The target is a quercetin dioxygenase-like cupin family protein from Roseobacteraceae.

Target sequence: MTGAVVHIREADTRLDAWDDPARGRVNFRTLVDAEHGPSASIVQGIVEMRAGQVERRHHHDRPETGYVIEGEGFLLAGPDRVAIGAGDAVFVPAGLIHGWSAPDGPMRVLFTFAADRLSDVPYHWENA

Starting minibinder: REVEDMTPEEREREKREFFRALDSLGREYERELKRNPEDSESIRRELEAELRSWLEWYEERFGR

Folding the sequences together gives this model.
Amino acid sequence: MTGAVVHIREADTRLDAWDDPARGRVNFRTLVDAEHGPSASIVQGIVEMRAGQVERRHHHDRPETGYVIEGEGFLLAGPDRVAIGAGDAVFVPAGLIHGWSAPDGPMRVLFTFAADRLSDVPYHWENA
Amino acid sequence: REVEDMTPEEREREKREFFRALDSLGREYERELKRNPEDSESIRRELEAELRSWLEWYEERFGR
């Protein structure tokens, strides 16, 4: 169905997770990428953190955007702790070490990368 | 891999690795306190929340 409009319902996407102390504990869904549905040059997904959950400091070889759908927490951006909440957008430059935390969760963040697949985006964990 | 599928040796190794990771977590928060001394109370609360989350995970995974 090349060239057709793609309509993805969040509830129909797979809920994935990692729960590894070295990388953190998050749940996420890939809404749009070439691996989980119709092919696109844009990765779009949602990361979810409950209270106390963290995505540990890491960096990518490309920029990332985030938009906080719900809740509040922090973007740890280099030396800075940036308070973020529903309605906020962030831009994380390529190479910048960053992490996410939701001490009083829950927090849901729409994330995007310029890539065909989420699996094409390297995660370089600071403590790995 | 699900806990039910692990040998006793694999299970004990995973428990040891978990507690080593918690020690590393504590050292990370010490670094955060140094980076942001003005936020020390918030950072300590974040540590407590994260530790609670991981201990609940541990109990769910290994509690019997």

Every structure and binding outcome here is computed, not measured.

The first design changes the binder with p.Arg35Met and p.Ile43Glu. Arg35, on helix 1, sits near the like-charged target Arg57, while Ile43, on helix 2, rests against target Arg81. The binder with both changes is predicted to underperform the starting design. No reliable pose emerges, but losing the isoleucine's packing may outweigh any relief from repulsion.

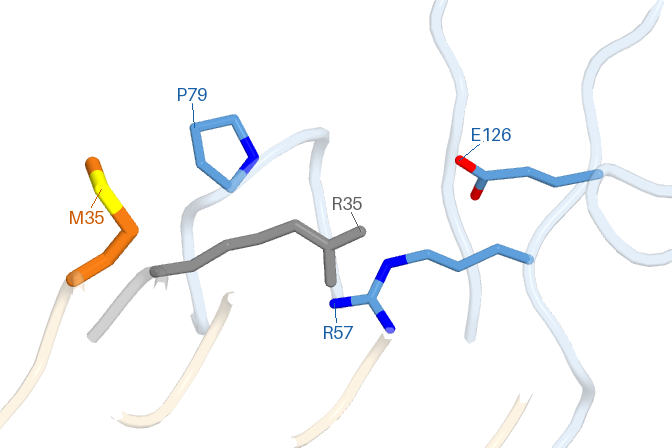
Here is p.Arg35Met near target Arg57, Pro79 and Glu126, with the old side chain gray, the new one orange and target residues blue. The close-ups each come from a single predicted structure, whose polar contacts are dashed; the text goes by what most predictions agree on, which may be fewer bonds.

Next come p.Phe18Leu and p.Glu50Arg. Phe18 touches target Pro21, and Glu50 contacts target Val54 and pairs with target Arg56. If both are applied, predicted binding drops sharply. The complex cannot be modelled confidently; I suspect the positive charge near Arg56, although neither change is isolated.

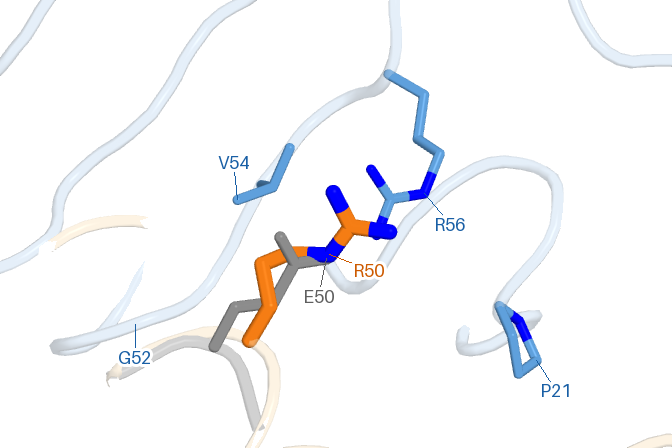
p.Glu50Arg on the earlier pose, near target Val54 and Arg56.

On helix 1, p.Arg31Ala removes an arginine that grazes target Asn127, and p.Glu32Asp shortens an acid paired with target Arg57. The binder bearing both is predicted to stick better than the start, so they are kept. Ala31 makes no stable contact, while Asp32 bridges target Arg57 and Arg81. One carboxylate engaging two arginines plausibly helps, though contacts also shift elsewhere.

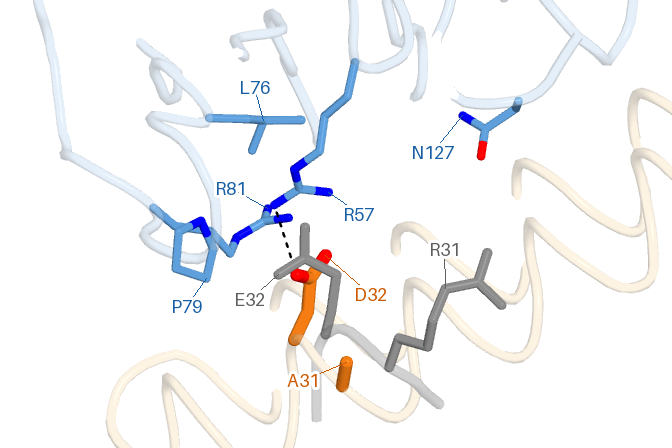
p.Glu32Asp and p.Arg31Ala with target Arg57, Arg81 and Asn127.

Now take p.Asp39Phe, p.Glu50Phe and p.Trp54Asp. Loop residue Asp39 touches target Phe74, Glu50 touches target Val54, and Trp54 lies across target Asp19, Asp20, Pro21, Gly24 and Arg25. This variant is expected to bind far less tightly than the best design so far. Its placement is uncertain, but trading a broad aromatic ring for an acid beside two aspartates looks costly.

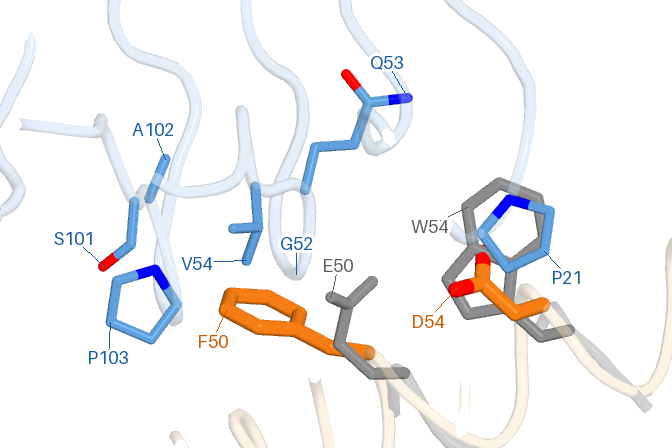
p.Trp54Asp and p.Glu50Phe on the earlier pose, with target Pro21, Val54 and Pro103.

Another design combines p.Asp39Phe with p.Ala21Ile and p.Ser53Ala. Binder Ala21 touches target Pro21 and Ala22 and makes a backbone hydrogen bond to target Arg56; Ser53 hydrogen-bonds to target Arg25. Relative to the best design so far, these changes make a better predicted binder, and all three stay. Ile21 keeps the packing without the bond, Phe39 meets target Phe74 and Arg81, and Ala53 just brushes Arg25. Added nonpolar surface probably helps, but the credit cannot be divided.

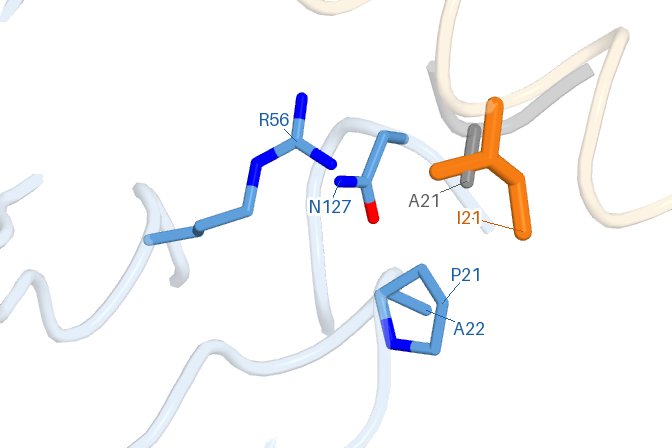
p.Ala21Ile with target Pro21, Ala22, Arg56 and Asn127.

Then p.Trp54Asp is tried alone, replacing the helix 2 ring that covers target Asp19, Asp20 and their neighbours. The binder with it is predicted to fall far short of the best design so far and has no dependable pose. This change alone is therefore enough to do the damage, probably through lost packing and charge repulsion.

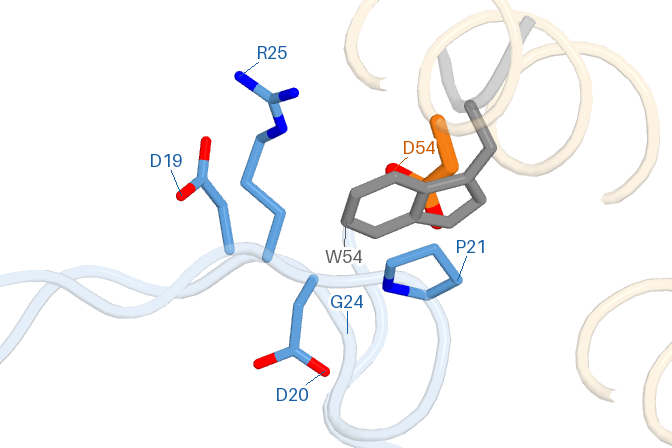
p.Trp54Asp on the earlier pose, against target Asp19, Asp20, Pro21 and Arg25.

In the binder's loop, p.Asn36Asp replaces an amide that hydrogen-bonds to the backbone of target Pro79 and Arg81 and leans on target Asp80 and Arg81. If it is applied, computed binding goes down steeply, with no clear docking arrangement. Aspartate's side chain cannot donate hydrogen bonds and may repel Asp80, so similar shape is apparently not enough.

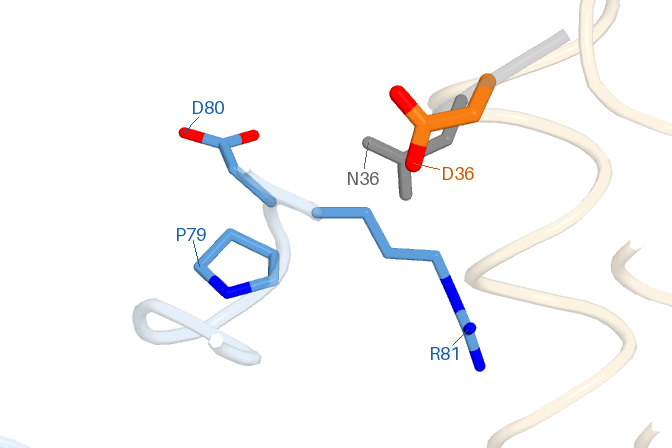
p.Asn36Asp on the earlier pose, beside target Pro79, Asp80 and Arg81.

Next door, p.Arg35Tyr replaces an arginine that now touches target Pro79 and pairs with target Asp80. The binder bearing it is predicted to stick far better than the best design so far, and it is carried forward. Tyr35 keeps only the Pro79 contact, while binder Ser24 and Glu50 gain polar contacts with target Arg56 and Arg25, respectively. Aromatic rings stack well on proline, which may more than repay the lost salt bridge.

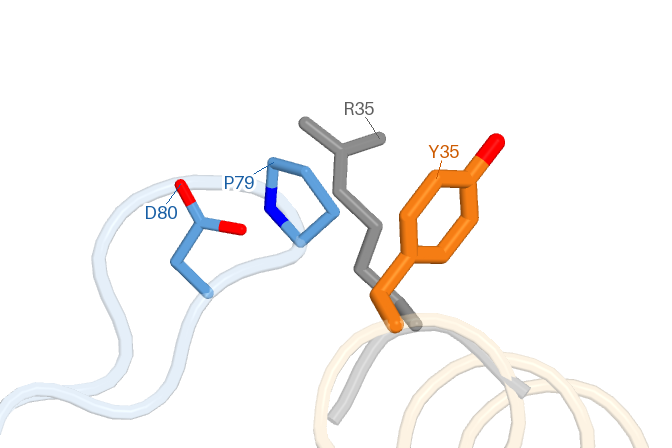
p.Arg35Tyr with target Pro79 and Asp80.

On helix 2, p.Arg45Asp reverses a charge paired with target Asp104, and p.Ala49Lys enlarges a residue that skims target Arg25 and Gly52. The variant is expected to bind much less tightly than the best design so far. Without a trustworthy pose I can only infer why, but each change puts like charges close together.

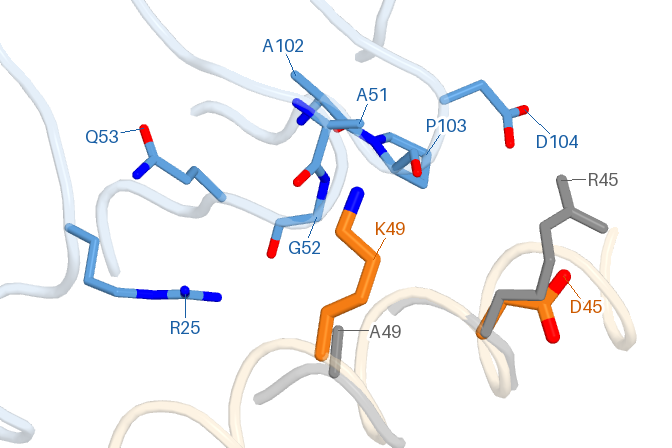
p.Ala49Lys and p.Arg45Asp on the earlier pose, near target Arg25, Gly52 and Asp104.

With p.Asp32Glu, the acid bridging target Arg57 and Arg81 returns to its original length. Relative to the best design so far, this makes a poorer predicted binder. Glu32 keeps both bridges and also presses against Arg57, but binder Glu28 loses its own bridge to that arginine. The shorter acid seems to let them share it.

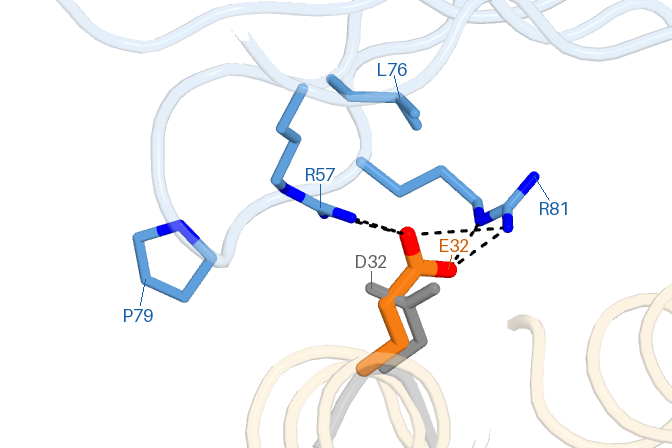
p.Asp32Glu with target Arg57, Leu76, Pro79 and Arg81.

The next design joins p.Asp32Glu to p.Asn36Arg and p.Glu46Asp. Asn36 holds the target backbone at Pro79 and Arg81, and Glu46 contacts target Val54, Arg81 and Ser101. The binder with all three is predicted to underperform the best design so far by a wide margin. Glu32 and Asp46 keep their partners and Arg36 pairs with target Asp80, but binder Phe18 and Ile21 lose their packing around target Pro21. Local gains may come at the price of displacing helix 1.

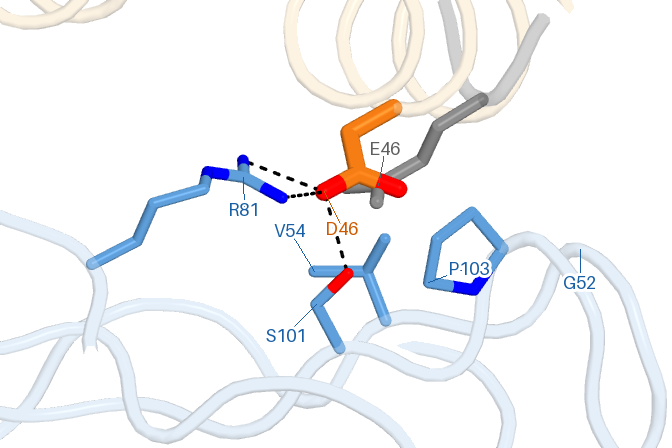
p.Glu46Asp with target Val54, Arg81 and Ser101.

Back on helix 1, p.Ile21Leu reshapes the side chain lying against target Pro21 and Ala22. If it is applied, predicted binding goes up, so it stays. Leu21 keeps both contacts, reaches target Asn127 and restores the backbone hydrogen bond to target Arg56. Branching farther from the backbone probably lets the helix settle better.

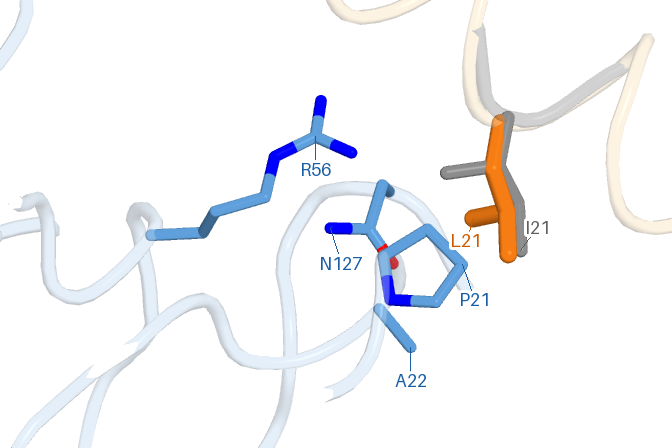
p.Ile21Leu with target Pro21, Ala22, Arg56 and Asn127.

Consider p.Ser24Glu, p.Phe39Met and p.Trp57His together. Ser24 hydrogen-bonds to target Arg56, Phe39 touches target Phe74 and Arg81, and Trp57 bonds to the target's Asp19 backbone while covering Asp20 and Pro21. The binder bearing these is predicted to stick far worse than the best design so far. Met39 and His57 retain their partners, but Glu24 trades Arg56 for target Asn127. Binder Leu21 also loses its Arg56 bond and Trp54 leaves both target aspartates, suggesting a looser fit overall.

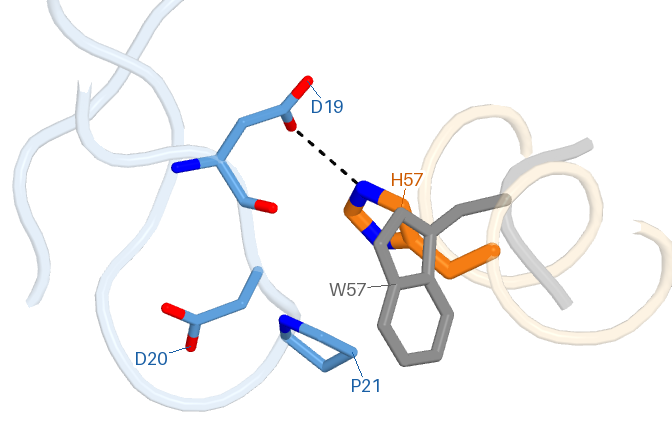
p.Trp57His with target Asp19, Asp20 and Pro21.

Early in helix 2, p.Ser42Phe enlarges a residue touching target Pro103. This variant is expected to bind far less tightly than the best design so far. Phe42 adds contact with target Phe74, yet binder Leu21 loses its bond to target Arg56 and binder Trp57 leaves target Asp20. The ring may act as a wedge.

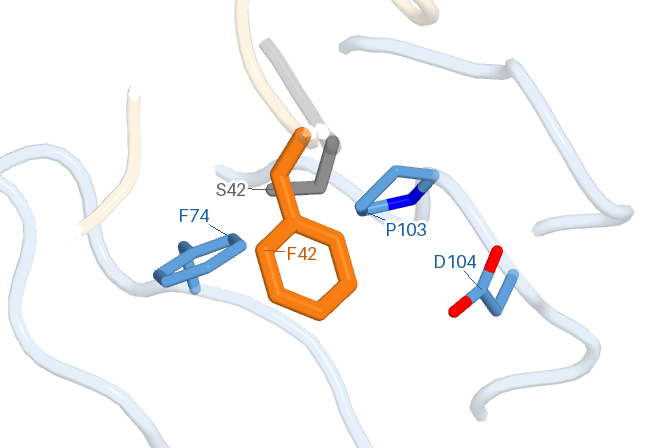
p.Ser42Phe with target Phe74, Pro103 and Asp104.

The change p.Ser24Gly removes the hydroxyl bonded to target Arg56. Relative to the best design so far, it gives a poorer predicted binder. The glycine hardly reaches Arg56, and binder Leu21 loses its bond there too. Both losses likely matter, as may glycine's weak helix preference.

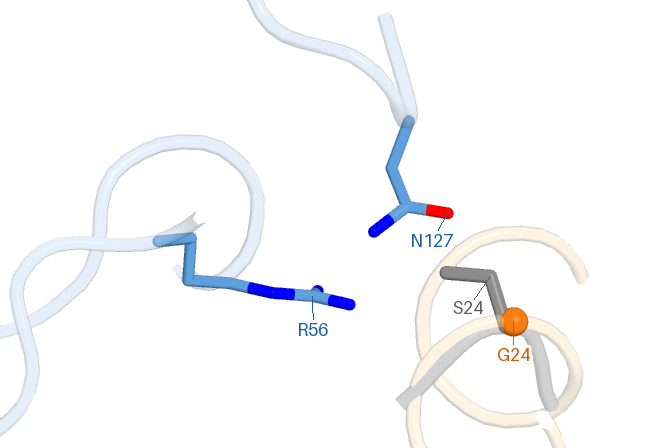
p.Ser24Gly with target Arg56 and Asn127.

Also on helix 1 are p.Leu21Val, p.Ser24Leu and p.Glu28Asp. All three old residues engage target Arg56, with Leu21 also packing around target Pro21 and Glu28 pairing with target Arg57. The binder with these changes is predicted to greatly underperform the best design so far. It has no convincing pose, but disturbing three partners of Arg56 at once is a plausible cause.

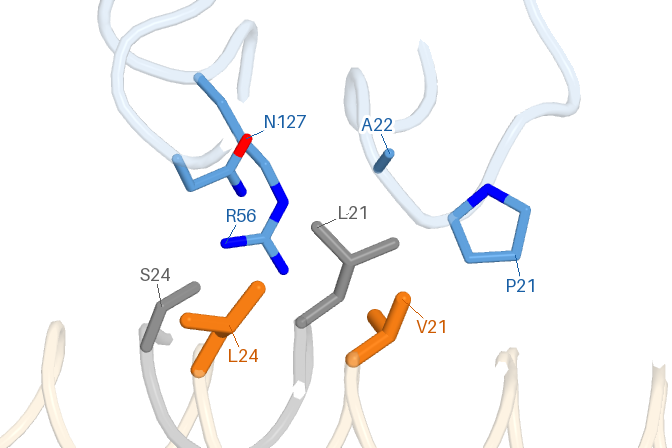
p.Leu21Val and p.Ser24Leu with target Pro21, Ala22, Arg56 and Asn127.

On helix 2, p.Glu46Gln neutralizes the acid paired with target Arg81, while p.Ala49Lys replaces the alanine near target Arg25 and Gly52. If both are applied, predicted binding falls heavily, and the binder's position is unresolved. The lost charge could be responsible, as could the lysine, which appears in two much poorer designs but never alone.

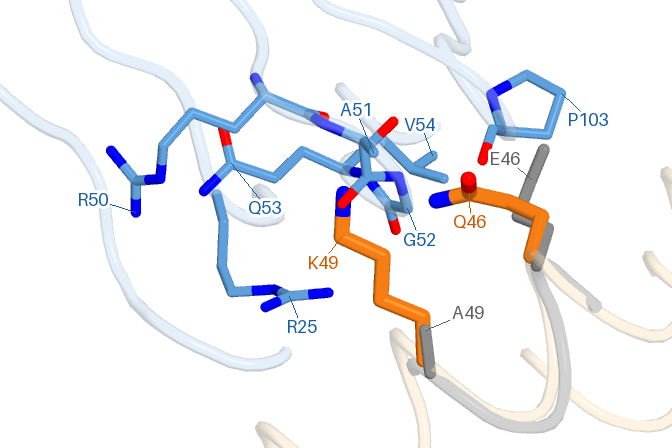
p.Glu46Gln and p.Ala49Lys on the earlier pose, near target Arg25, Gly52 and Val54.

The overall best design carries p.Ala21Leu, p.Arg31Ala, p.Glu32Asp, p.Arg35Tyr, p.Asp39Phe and p.Ser53Ala, and is predicted to bind far better than the start, with a confidently modelled interface.

Final sequence: REVEDMTPEEREREKREFFRLLDSLGREYEADLKYNPEFSESIRRELEAELRAWLEWYEERFGR

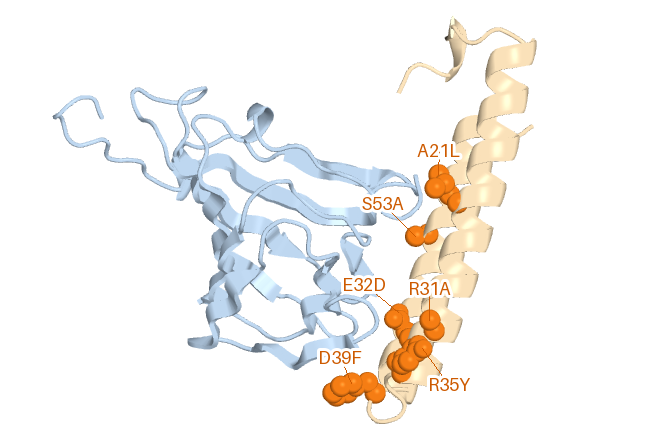
The final complex, with the target pale blue, the binder pale orange and side chains that differ from the start as orange spheres.

For this target, the predictions favor a binder with aromatic and nonpolar side chains on the exposed prolines: Trp54 and Leu21 at target Pro21, and Tyr35 at target Pro79. They also favor a short acid at binder position 32 for target Arg57 and Arg81, a neutral asparagine at 36 for the target backbone, serine at 24 for target Arg56, and a small residue at 42. Single changes support each of these.

The case for binder Phe18, Glu28, Phe39, Ile43, Arg45, Glu46, Ala49, Glu50 and Trp57 is less direct, because they change only in combinations. The predictions argue against acids at binder positions 36 and 54, beside target aspartates, and more tentatively against added positive charge near target arginines. They also disfavor changes that win a local contact while loosening the hold around target Pro21 and Arg56.